Scientist: An exposed phenylalanine, ringed by nanobody side chains, marks this site on a response regulator receiver domain protein from Gemella.

The target is MKILLIDDHKLIKIGIKVLLEDDEKISVIDDCASKTEFLEKIKDNIYNLFICDISLPDGSGYDILEIIKEKKLDAKVIILSMHEDKSYIKKALRLGASGYVTKSTAHEEILQAIDKVIVKDEIYLNDKYATIFYELFKEDKEIELSEREKEVGRYIVEGYTLTDIGEKLFLSVKTVDTYKKRLMEKTNTKKRSELVEYLKNNLIL

The starting nanobody is QLQLVESGGGLVQAGGSMRLSCAASRNVGGYIMGWHRQAPGKQRELVAKILVDVTEYADSVKGRFTISRDNTKNTVYLQMNSLKVEDTAVYYCAAFDSYTNLYYWGQGTQVTVSS

Predicted complex (target, then binder):
Amino acid sequence: MKILLIDDHKLIKIGIKVLLEDDEKISVIDDCASKTEFLEKIKDNIYNLFICDISLPDGSGYDILEIIKEKKLDAKVIILSMHEDKSYIKKALRLGASGYVTKSTAHEEILQAIDKVIVKDEIYLNDKYATIFYELFKEDKEIELSEREKEVGRYIVEGYTLTDIGEKLFLSVKTVDTYKKRLMEKTNTKKRSELVEYLKNNLIL
Amino acid sequence: QLQLVESGGGLVQAGGSMRLSCAASRNVGGYIMGWHRQAPGKQRELVAKILVDVTEYADSVKGRFTISRDNTKNTVYLQMNSLKVEDTAVYYCAAFDSYTNLYYWGQGTQVTVSS
């Protein structure tokens, strides 16, 4: 597997490389020190695993997680961080991190974390943070659409123009456009085609 | 967008067993995966859900149904044992993305339990 270490602390990166040097599953360990360098590395390289610090000179590990998700990279992320508060861990997991290891215990945990994340395709989290999974497990709620939003959404899926929808619902084009914008916000979509795809395929109308 | 495809449904006699599969179009690690069902004229209801190894079941299926996952195949299963006529429904696979707070749904597979 190929790994990229993303941390501006040289000693941390050296320490991780030493811990990993005897693992036969690991063919390449690259490193970089910033979000800008991360973006350059991924232009010419395909990595299976990123090990990323939250604190970077030109951004955050959260930015890295968002970029990986937006670019749809087929790679796992382990956050390696000084922060031990549950809020940091929870945010990382929501953003798609596959593991969270604190720098204070990395020497004991990082090999186990890599094995669990890559070999077992599971999420790694130290047992002392186990309640975070339970909290995340209880957060699933369907988004709620108003009756007007559903009506407008149904016509949008059927391909009607905003003008046609306004005529059918006795609303101004401006009002219909407002409902369309609310729908896009609630479904986290930026284009009409994405909105149509989500509404059509996901049982919300 | 994430796509989910259910399979394995069909006709089965009461007391029988059946396994449903849900294939995902990409890795679903970190998603809350689940099975829901909708009987004719009724509201869609949760049957089972799983995150990592944490599971939850509807009371009506506890002890009879088991949700599981094979991450190497991006597939979630519902093993249904001791089936009852009341289990007749369209079964939907669902994925919840905690990053966007959005559900993604499959198109459903029919399960019919005959007496």
């Amino acid at each position: 597997m190929k790994i990229l270490l993303i941390d501006d602390h040289k000693l941390i990166k050296i320490g991780i490389k030493v811990l990993l040097e005897d693992d036969e599953k690991i063919s390449v360990i690259d490193d970089c020190a910033s979000k800008t360098e991360f973006l350059e590395k991924i232009k010419d390289n395909i990595y299976n695993l990123f090990i990323c610090d939250i604190s970077l000179p030109d951004g955050s590990g959260y930015d890295i997680l968002e970029i990986i998700k937006e670019k749809k990279l087929d790679a796992k992320v382990i956050i390696l961080s000084m922060h031990e508060d549950k809020s940091y861990i929870k945010k990382a997991l929501r953003l798609g991190a596959s593991g969270y290891v604190t720098k204070s215990t990395a020497h004991e945990e990082i090999l186990q974390a890599i094995d669990k994340v890559i070999v077992k395709d599971e999420i790694y989290l130290n047992d002392k943070y186990a309640t975070i999974f339970y909290e995340l497990f209880k957060e699933d709620k369907e988004i709620e659409l108003s009756e007007r939003e559903k009506e407008v959404g149904r016509y949008i899926v059927e391909g009607y123009t905003l003008t046609d929808i306004g005529e059918k619902l006795f609303l101004s084009v401006k009002t219909v456009d407002t409902y369309k914008k609310r729908l896009m916000e609630k479904t986290n979509t930026k284009k009409r085609s994405e909105l149509v795809e989500y509404l059509k395929n996901n049982l919300i109308l | 967008q994430l796509q989910l495809v259910e399979s394995g449904g069909g006709l089965v006699q009461a007391g029988g067993s059946m396994r449903l599969s849900c294939a995902a179009s990409r890795n679903v690690g970190g998603y809350i995966m689940g099975w829901h069902r909708q009987a004719p004229g009724k509201q869609r209801e949760l049957v089972a859900k799983i995150l990592v190894d944490v599971t939850e079941y509807a009371d009506s299926v506890k002890g009879r149904f088991t949700i599981s996952r094979d991450n190497t195949k991006n597939t979630v299963y519902l093993q249904m044992n001791s089936l009852k006529v009341e289990d007749t429904a369209v079964y939907y696979c669902a994925a919840f993305d905690s990053y966007t707070n959005l559900y993604y749904w499959g198109q459903g597979t029919q399960v019919t339990v005959s007496s």

Colleague: That is the target's F137, numbering sequentially along each chain rather than by an antibody scheme. All structures and binding effects here come from computation, not measurement. Each substitution is made on the template, the best design so far.

Scientist: The binder's Y103, in CDR3, lies along target D140, K141 and E142, hydrogen-bonding to D140 and, through its backbone, Y198. What does Y103→E do?

Colleague: It severely impairs predicted binding, leaving no reliable pose. Glutamate probably forfeits the ring's contacts while bringing negative charge to an acidic loop.

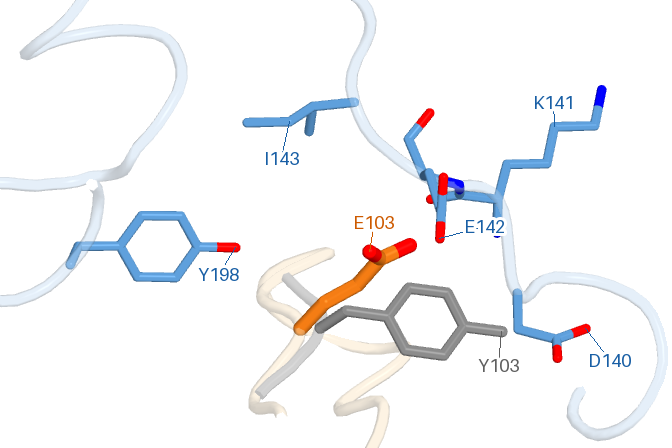
Y103→E overlaid on the earlier pose near target D140 and E142, with the old side chain gray, the new orange and target residues blue. Throughout, dashed lines are the polar contacts of just the one model drawn; the text follows the consensus of the predictions, so the two can differ.

Scientist: Y99 in CDR3 touches target E66, K69, R94 and L95. Is predicted binding up, down or flat with Y99→I?

Colleague: Down. Isoleucine keeps only R94 and L95, suggesting that it lacks the ring's reach.

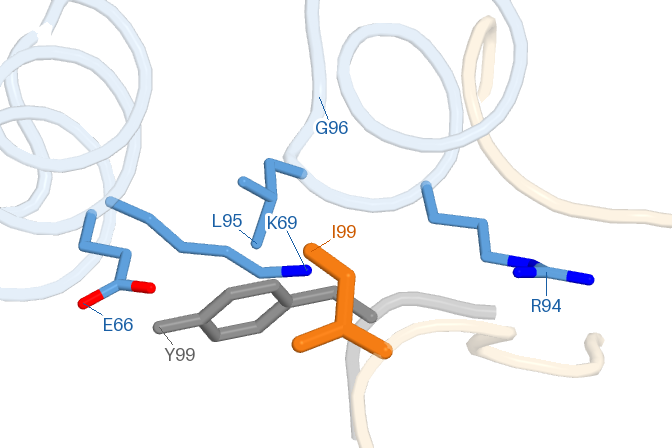
Y99→I beside target E66, K69, R94 and L95.

Scientist: Its neighbour S98 just grazes target R94. What is predicted for S98→N?

Colleague: Improvement. Asparagine rests against R94 and hydrogen-bonds to the target's L136 backbone, apparently spanning a gap serine cannot. This becomes the template.

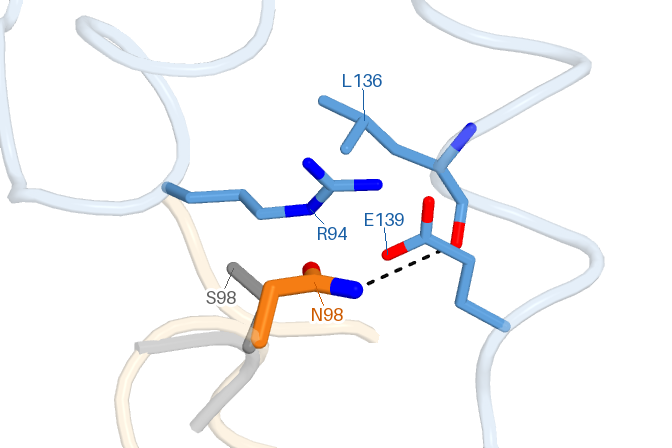
S98→N beside target R94, L136 and E139.

Scientist: L102 in CDR3 nestles among target I143, T187 and Y198. Does L102→I make a stronger binder, a weaker one or no change?

Colleague: A far weaker one, by prediction. There is no dependable pose to explain it, though branching nearer the backbone may fit poorly.

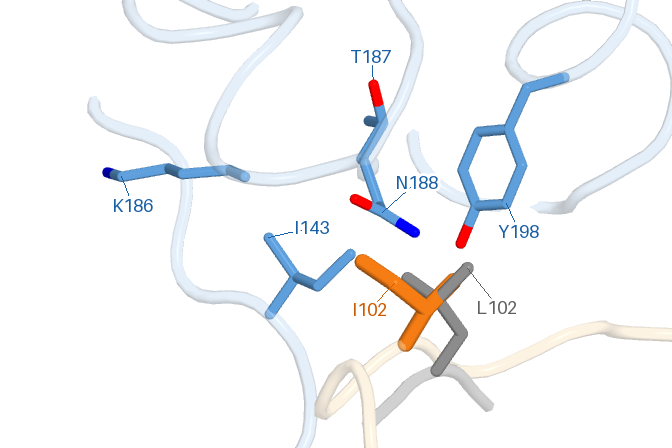
L102→I among target I143, T187 and Y198.

Scientist: F96 in CDR3 leans on target E139 and D140. Would F96→W mature affinity?

Colleague: No, it sharply erodes computed affinity. Tryptophan keeps D140 but loses E139, and the binder's L51 parts from target L136. The larger ring may sit awkwardly in this template.

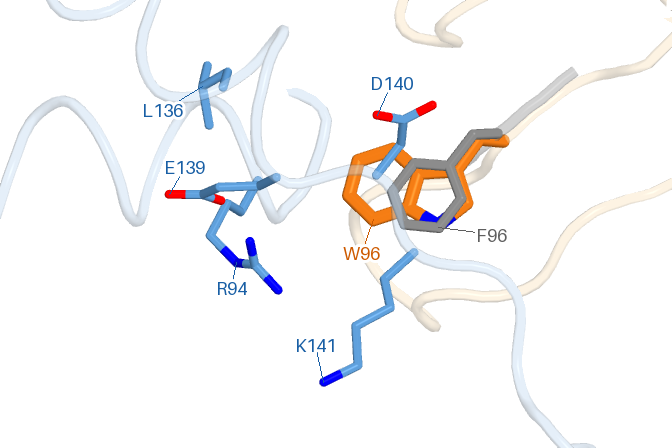
F96→W near target L136, E139 and D140.

Scientist: V54 in CDR2 contacts target Y134 and F137. Is V54→L a gain, a loss or neutral?

Colleague: A predicted gain, so it joins N98 in the template. Leucine meets target F133 and F137, and its extra length probably covers this aromatic patch better.

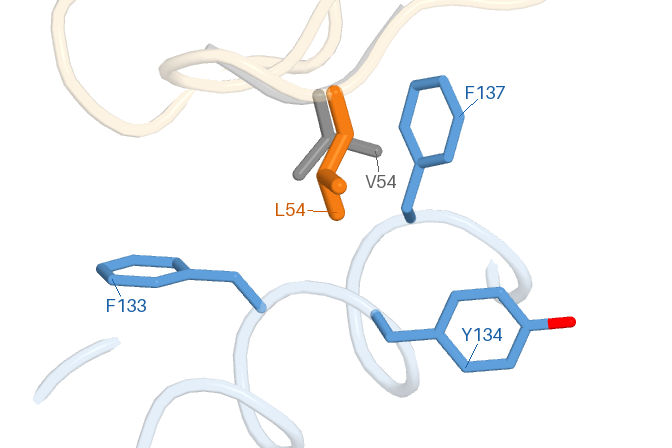
V54→L against target F133, Y134 and F137.

Scientist: Back to the binder's L102, against target I143, T187 and Y198. What does L102→F do?

Colleague: It impairs modelled binding. Only the Y198 contact survives, and the binder's Q1 slips off target E197 and Y198. The ring seems too bulky to settle where leucine does.

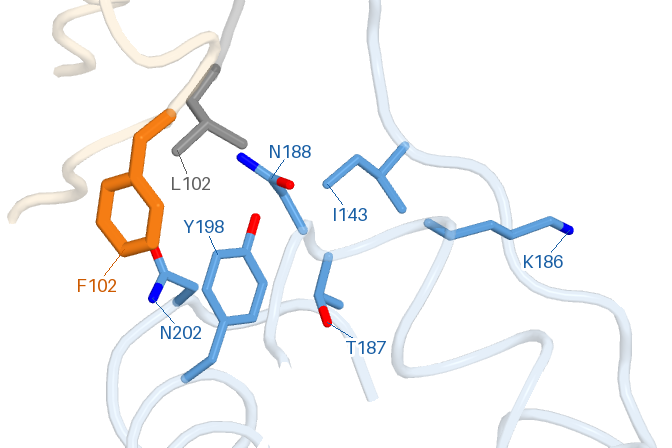
L102→F near target I143, T187 and Y198.

Scientist: L51 in CDR2 touches target L136 and F137. Up, down or flat for L51→Y?

Colleague: Predicted binding goes up, and the template takes it. Tyrosine keeps both contacts and adds target F133, plausibly burying more of the hydrophobic helix face.

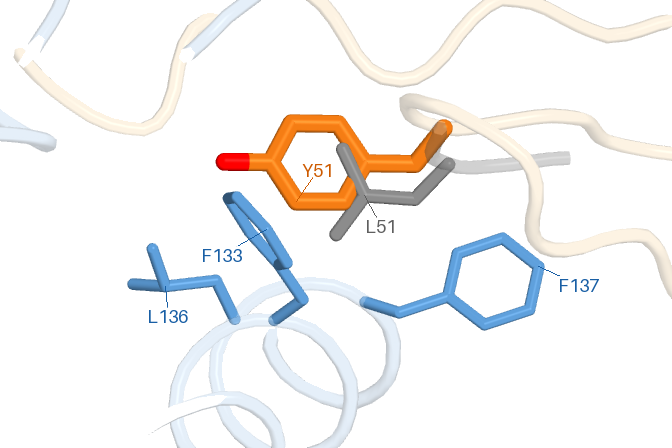
L51→Y against target F133, L136 and F137.

Scientist: The binder's F96 still rests on target E139 and D140. What is the predicted effect of F96→W on this template?

Colleague: None, or nearly so, and phenylalanine stays. Tryptophan now holds both contacts. The template has since acquired L54 and Y51, so the ring's cost seems to depend on the surrounding interface.

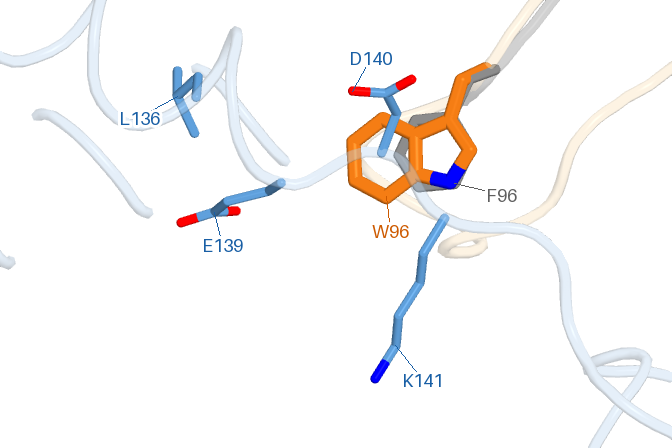
F96→W beside target E139, D140 and K141.

Scientist: The binder's Y51 covers target F133, L136 and F137. Stronger, weaker or unchanged with Y51→G?

Colleague: Much weaker in the prediction, with no credible pose. Tyrosine beats leucine and glycine falls far behind, which suggests that side-chain surface matters here.

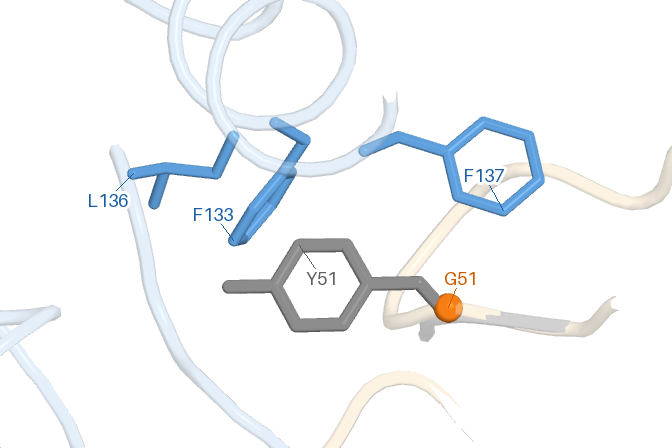
Y51→G overlaid on the earlier pose, with target F133, L136 and F137.

Scientist: The binder's N98 now touches target R94 and hydrogen-bonds to E139. Is N98→L affinity-maturing?

Colleague: Yes, it matures predicted affinity and enters the template. Leucine lies against target R94 and L136, and the binder's Y99 gains a backbone hydrogen bond with R94. Nonpolar contact probably outweighs the lost E139 bond, even though the binder's R26 ends up near the target's similarly charged K72.

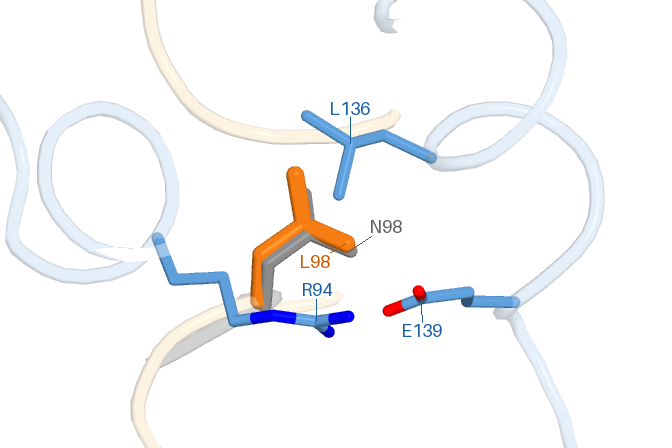
N98→L beside target R94, L136 and E139.

Scientist: K49 in CDR2 contacts target F137, hydrogen-bonds to its backbone and forms a salt bridge with D140. Gain, loss or neutral for K49→Y?

Colleague: A large predicted loss, and the pose becomes uncertain. Tyrosine cannot replace lysine's charge, which likely anchors the binder where the helix meets the acidic loop.

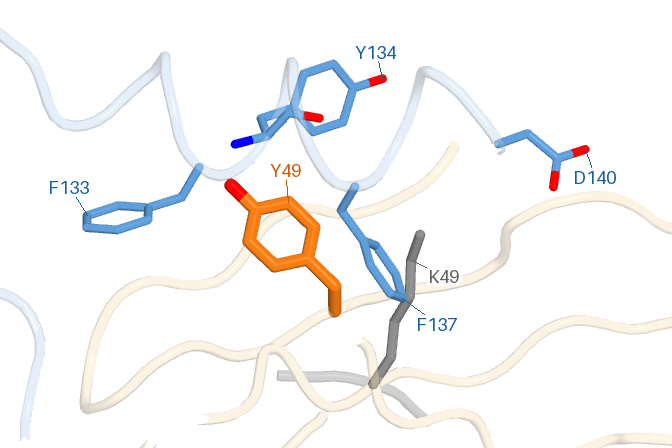
K49→Y near target F133, F137 and D140.

Scientist: What does L102→Y do, given that leucine's contacts with target I143, T187 and Y198?

Colleague: It impairs computed binding. Like phenylalanine, tyrosine retains only Y198, and the binder's Q1 loses its hold. New hydrogen bonds from binder H36 and R44 to target E142 and L203 apparently cannot compensate.

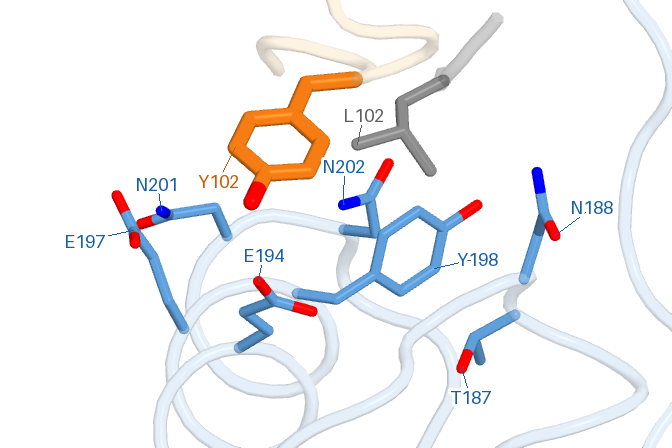
L102→Y near target T187, E194, E197 and Y198.

Scientist: The binder's F96 sits against two acidic target residues, E139 and D140. Up, down or flat for F96→R?

Colleague: Predicted binding goes down. Arginine forms a salt bridge with D140 and a hydrogen bond to the target's K141 backbone, but the E139 contact goes, as do those of binder Q1. Charge pairing seems a poor trade for the ring's fit.

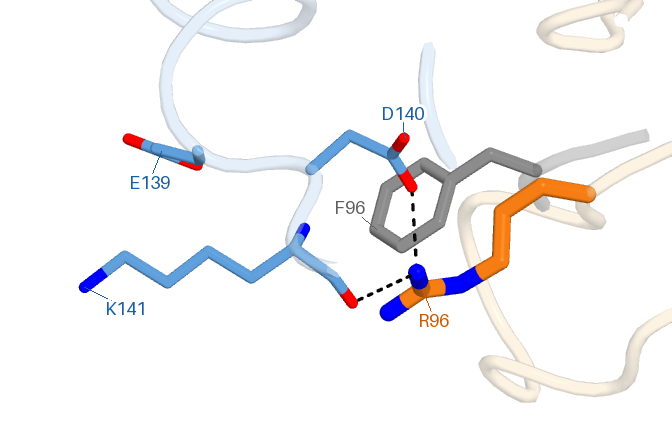
F96→R beside target E139, D140 and K141.

Scientist: And a verdict on the prediction on F96→I, replacing that same ring against E139 and D140?

Colleague: Decline. Isoleucine only brushes D140, and the binder's Y103 no longer rests on that residue. A short, branched side chain probably cannot fill the space.

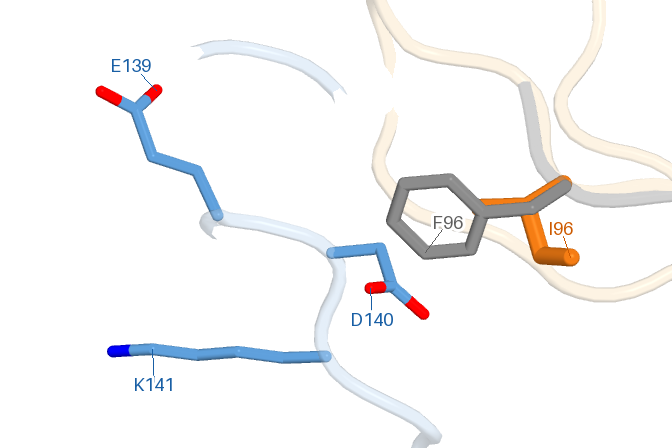
F96→I beside target E139, D140 and K141.

Scientist: G29 in CDR1 scarcely reaches target I123. Stronger, weaker or unchanged with G29→S?

Colleague: Essentially no predicted change, so glycine stays. Serine skims target K76, D121 and I123, probably too lightly to matter. The salt bridge from binder D97 to target K69 disappears without evident cost.

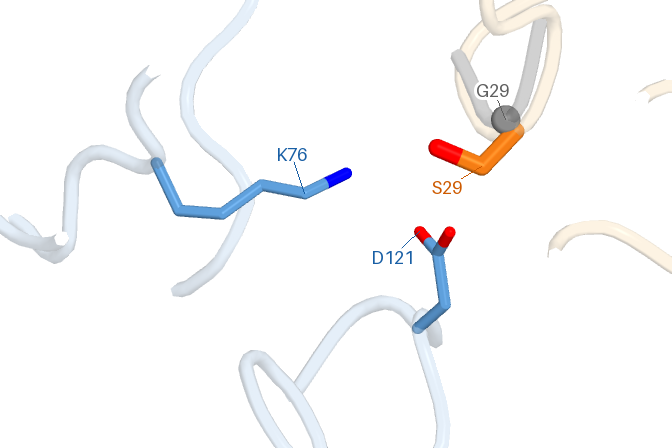
G29→S near target K76 and D121.

Scientist: The binder's Y99 now contacts target K69 and L95, with its backbone bonded to that of R94. Would Y99→F mature affinity?

Colleague: No, expected affinity stays about flat, and tyrosine remains. Phenylalanine preserves those interactions and touches target E66, suggesting that the ring matters more than the hydroxyl.

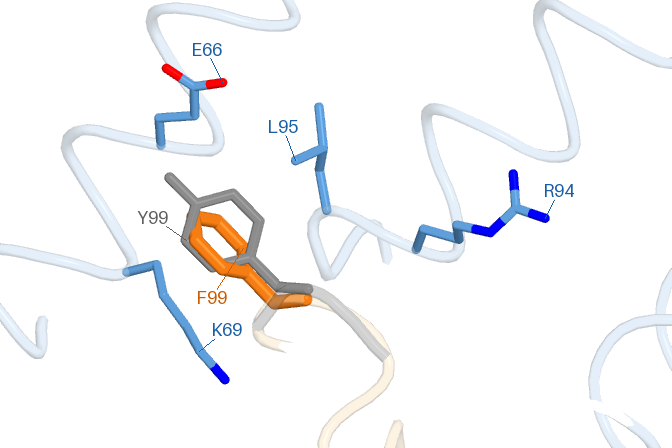
Y99→F beside target E66, K69, R94 and L95.

Scientist: Which design is best overall?

Colleague: The one carrying L51→Y + V54→L + S98→L. Its predicted binding is far better than the start's, and its interface is modelled with confidence.

Its sequence is QLQLVESGGGLVQAGGSMRLSCAASRNVGGYIMGWHRQAPGKQRELVAKIYVDLTEYADSVKGRFTISRDNTKNTVYLQMNSLKVEDTAVYYCAAFDLYTNLYYWGQGTQVTVSS

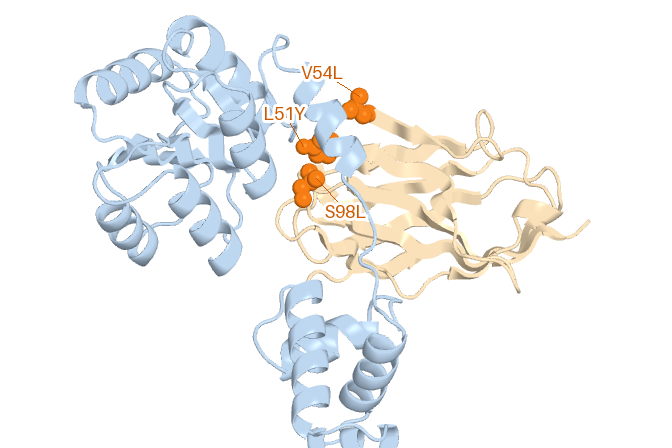
The final complex, with the target pale blue, the binder pale orange and the side chains of L51→Y + V54→L + S98→L as orange spheres.

Scientist: So what does this target want from a binder?

Colleague: The predictions favor generous hydrophobic cover for the target helix bearing F133, L136 and F137: tyrosine at binder position 51, leucine at 54, and leucine at 98, reaching between target R94 and L136. Around the target's D140, they favor lysine at 49 for the salt bridge, tyrosine at 103 for its ring and hydrogen bond, and phenylalanine at 96, where tryptophan is at best equal. Position 102 does best with leucine against target I143, T187 and Y198, while 99 takes either tyrosine or phenylalanine.

They argue against stripping the side chain from 51, trading the charge at 49 for a ring, placing an acid at 103, or putting isoleucine or an aromatic at 102. They also disfavor isoleucine in place of the rings at 96 and 99, and arginine at 96, despite its new salt bridge.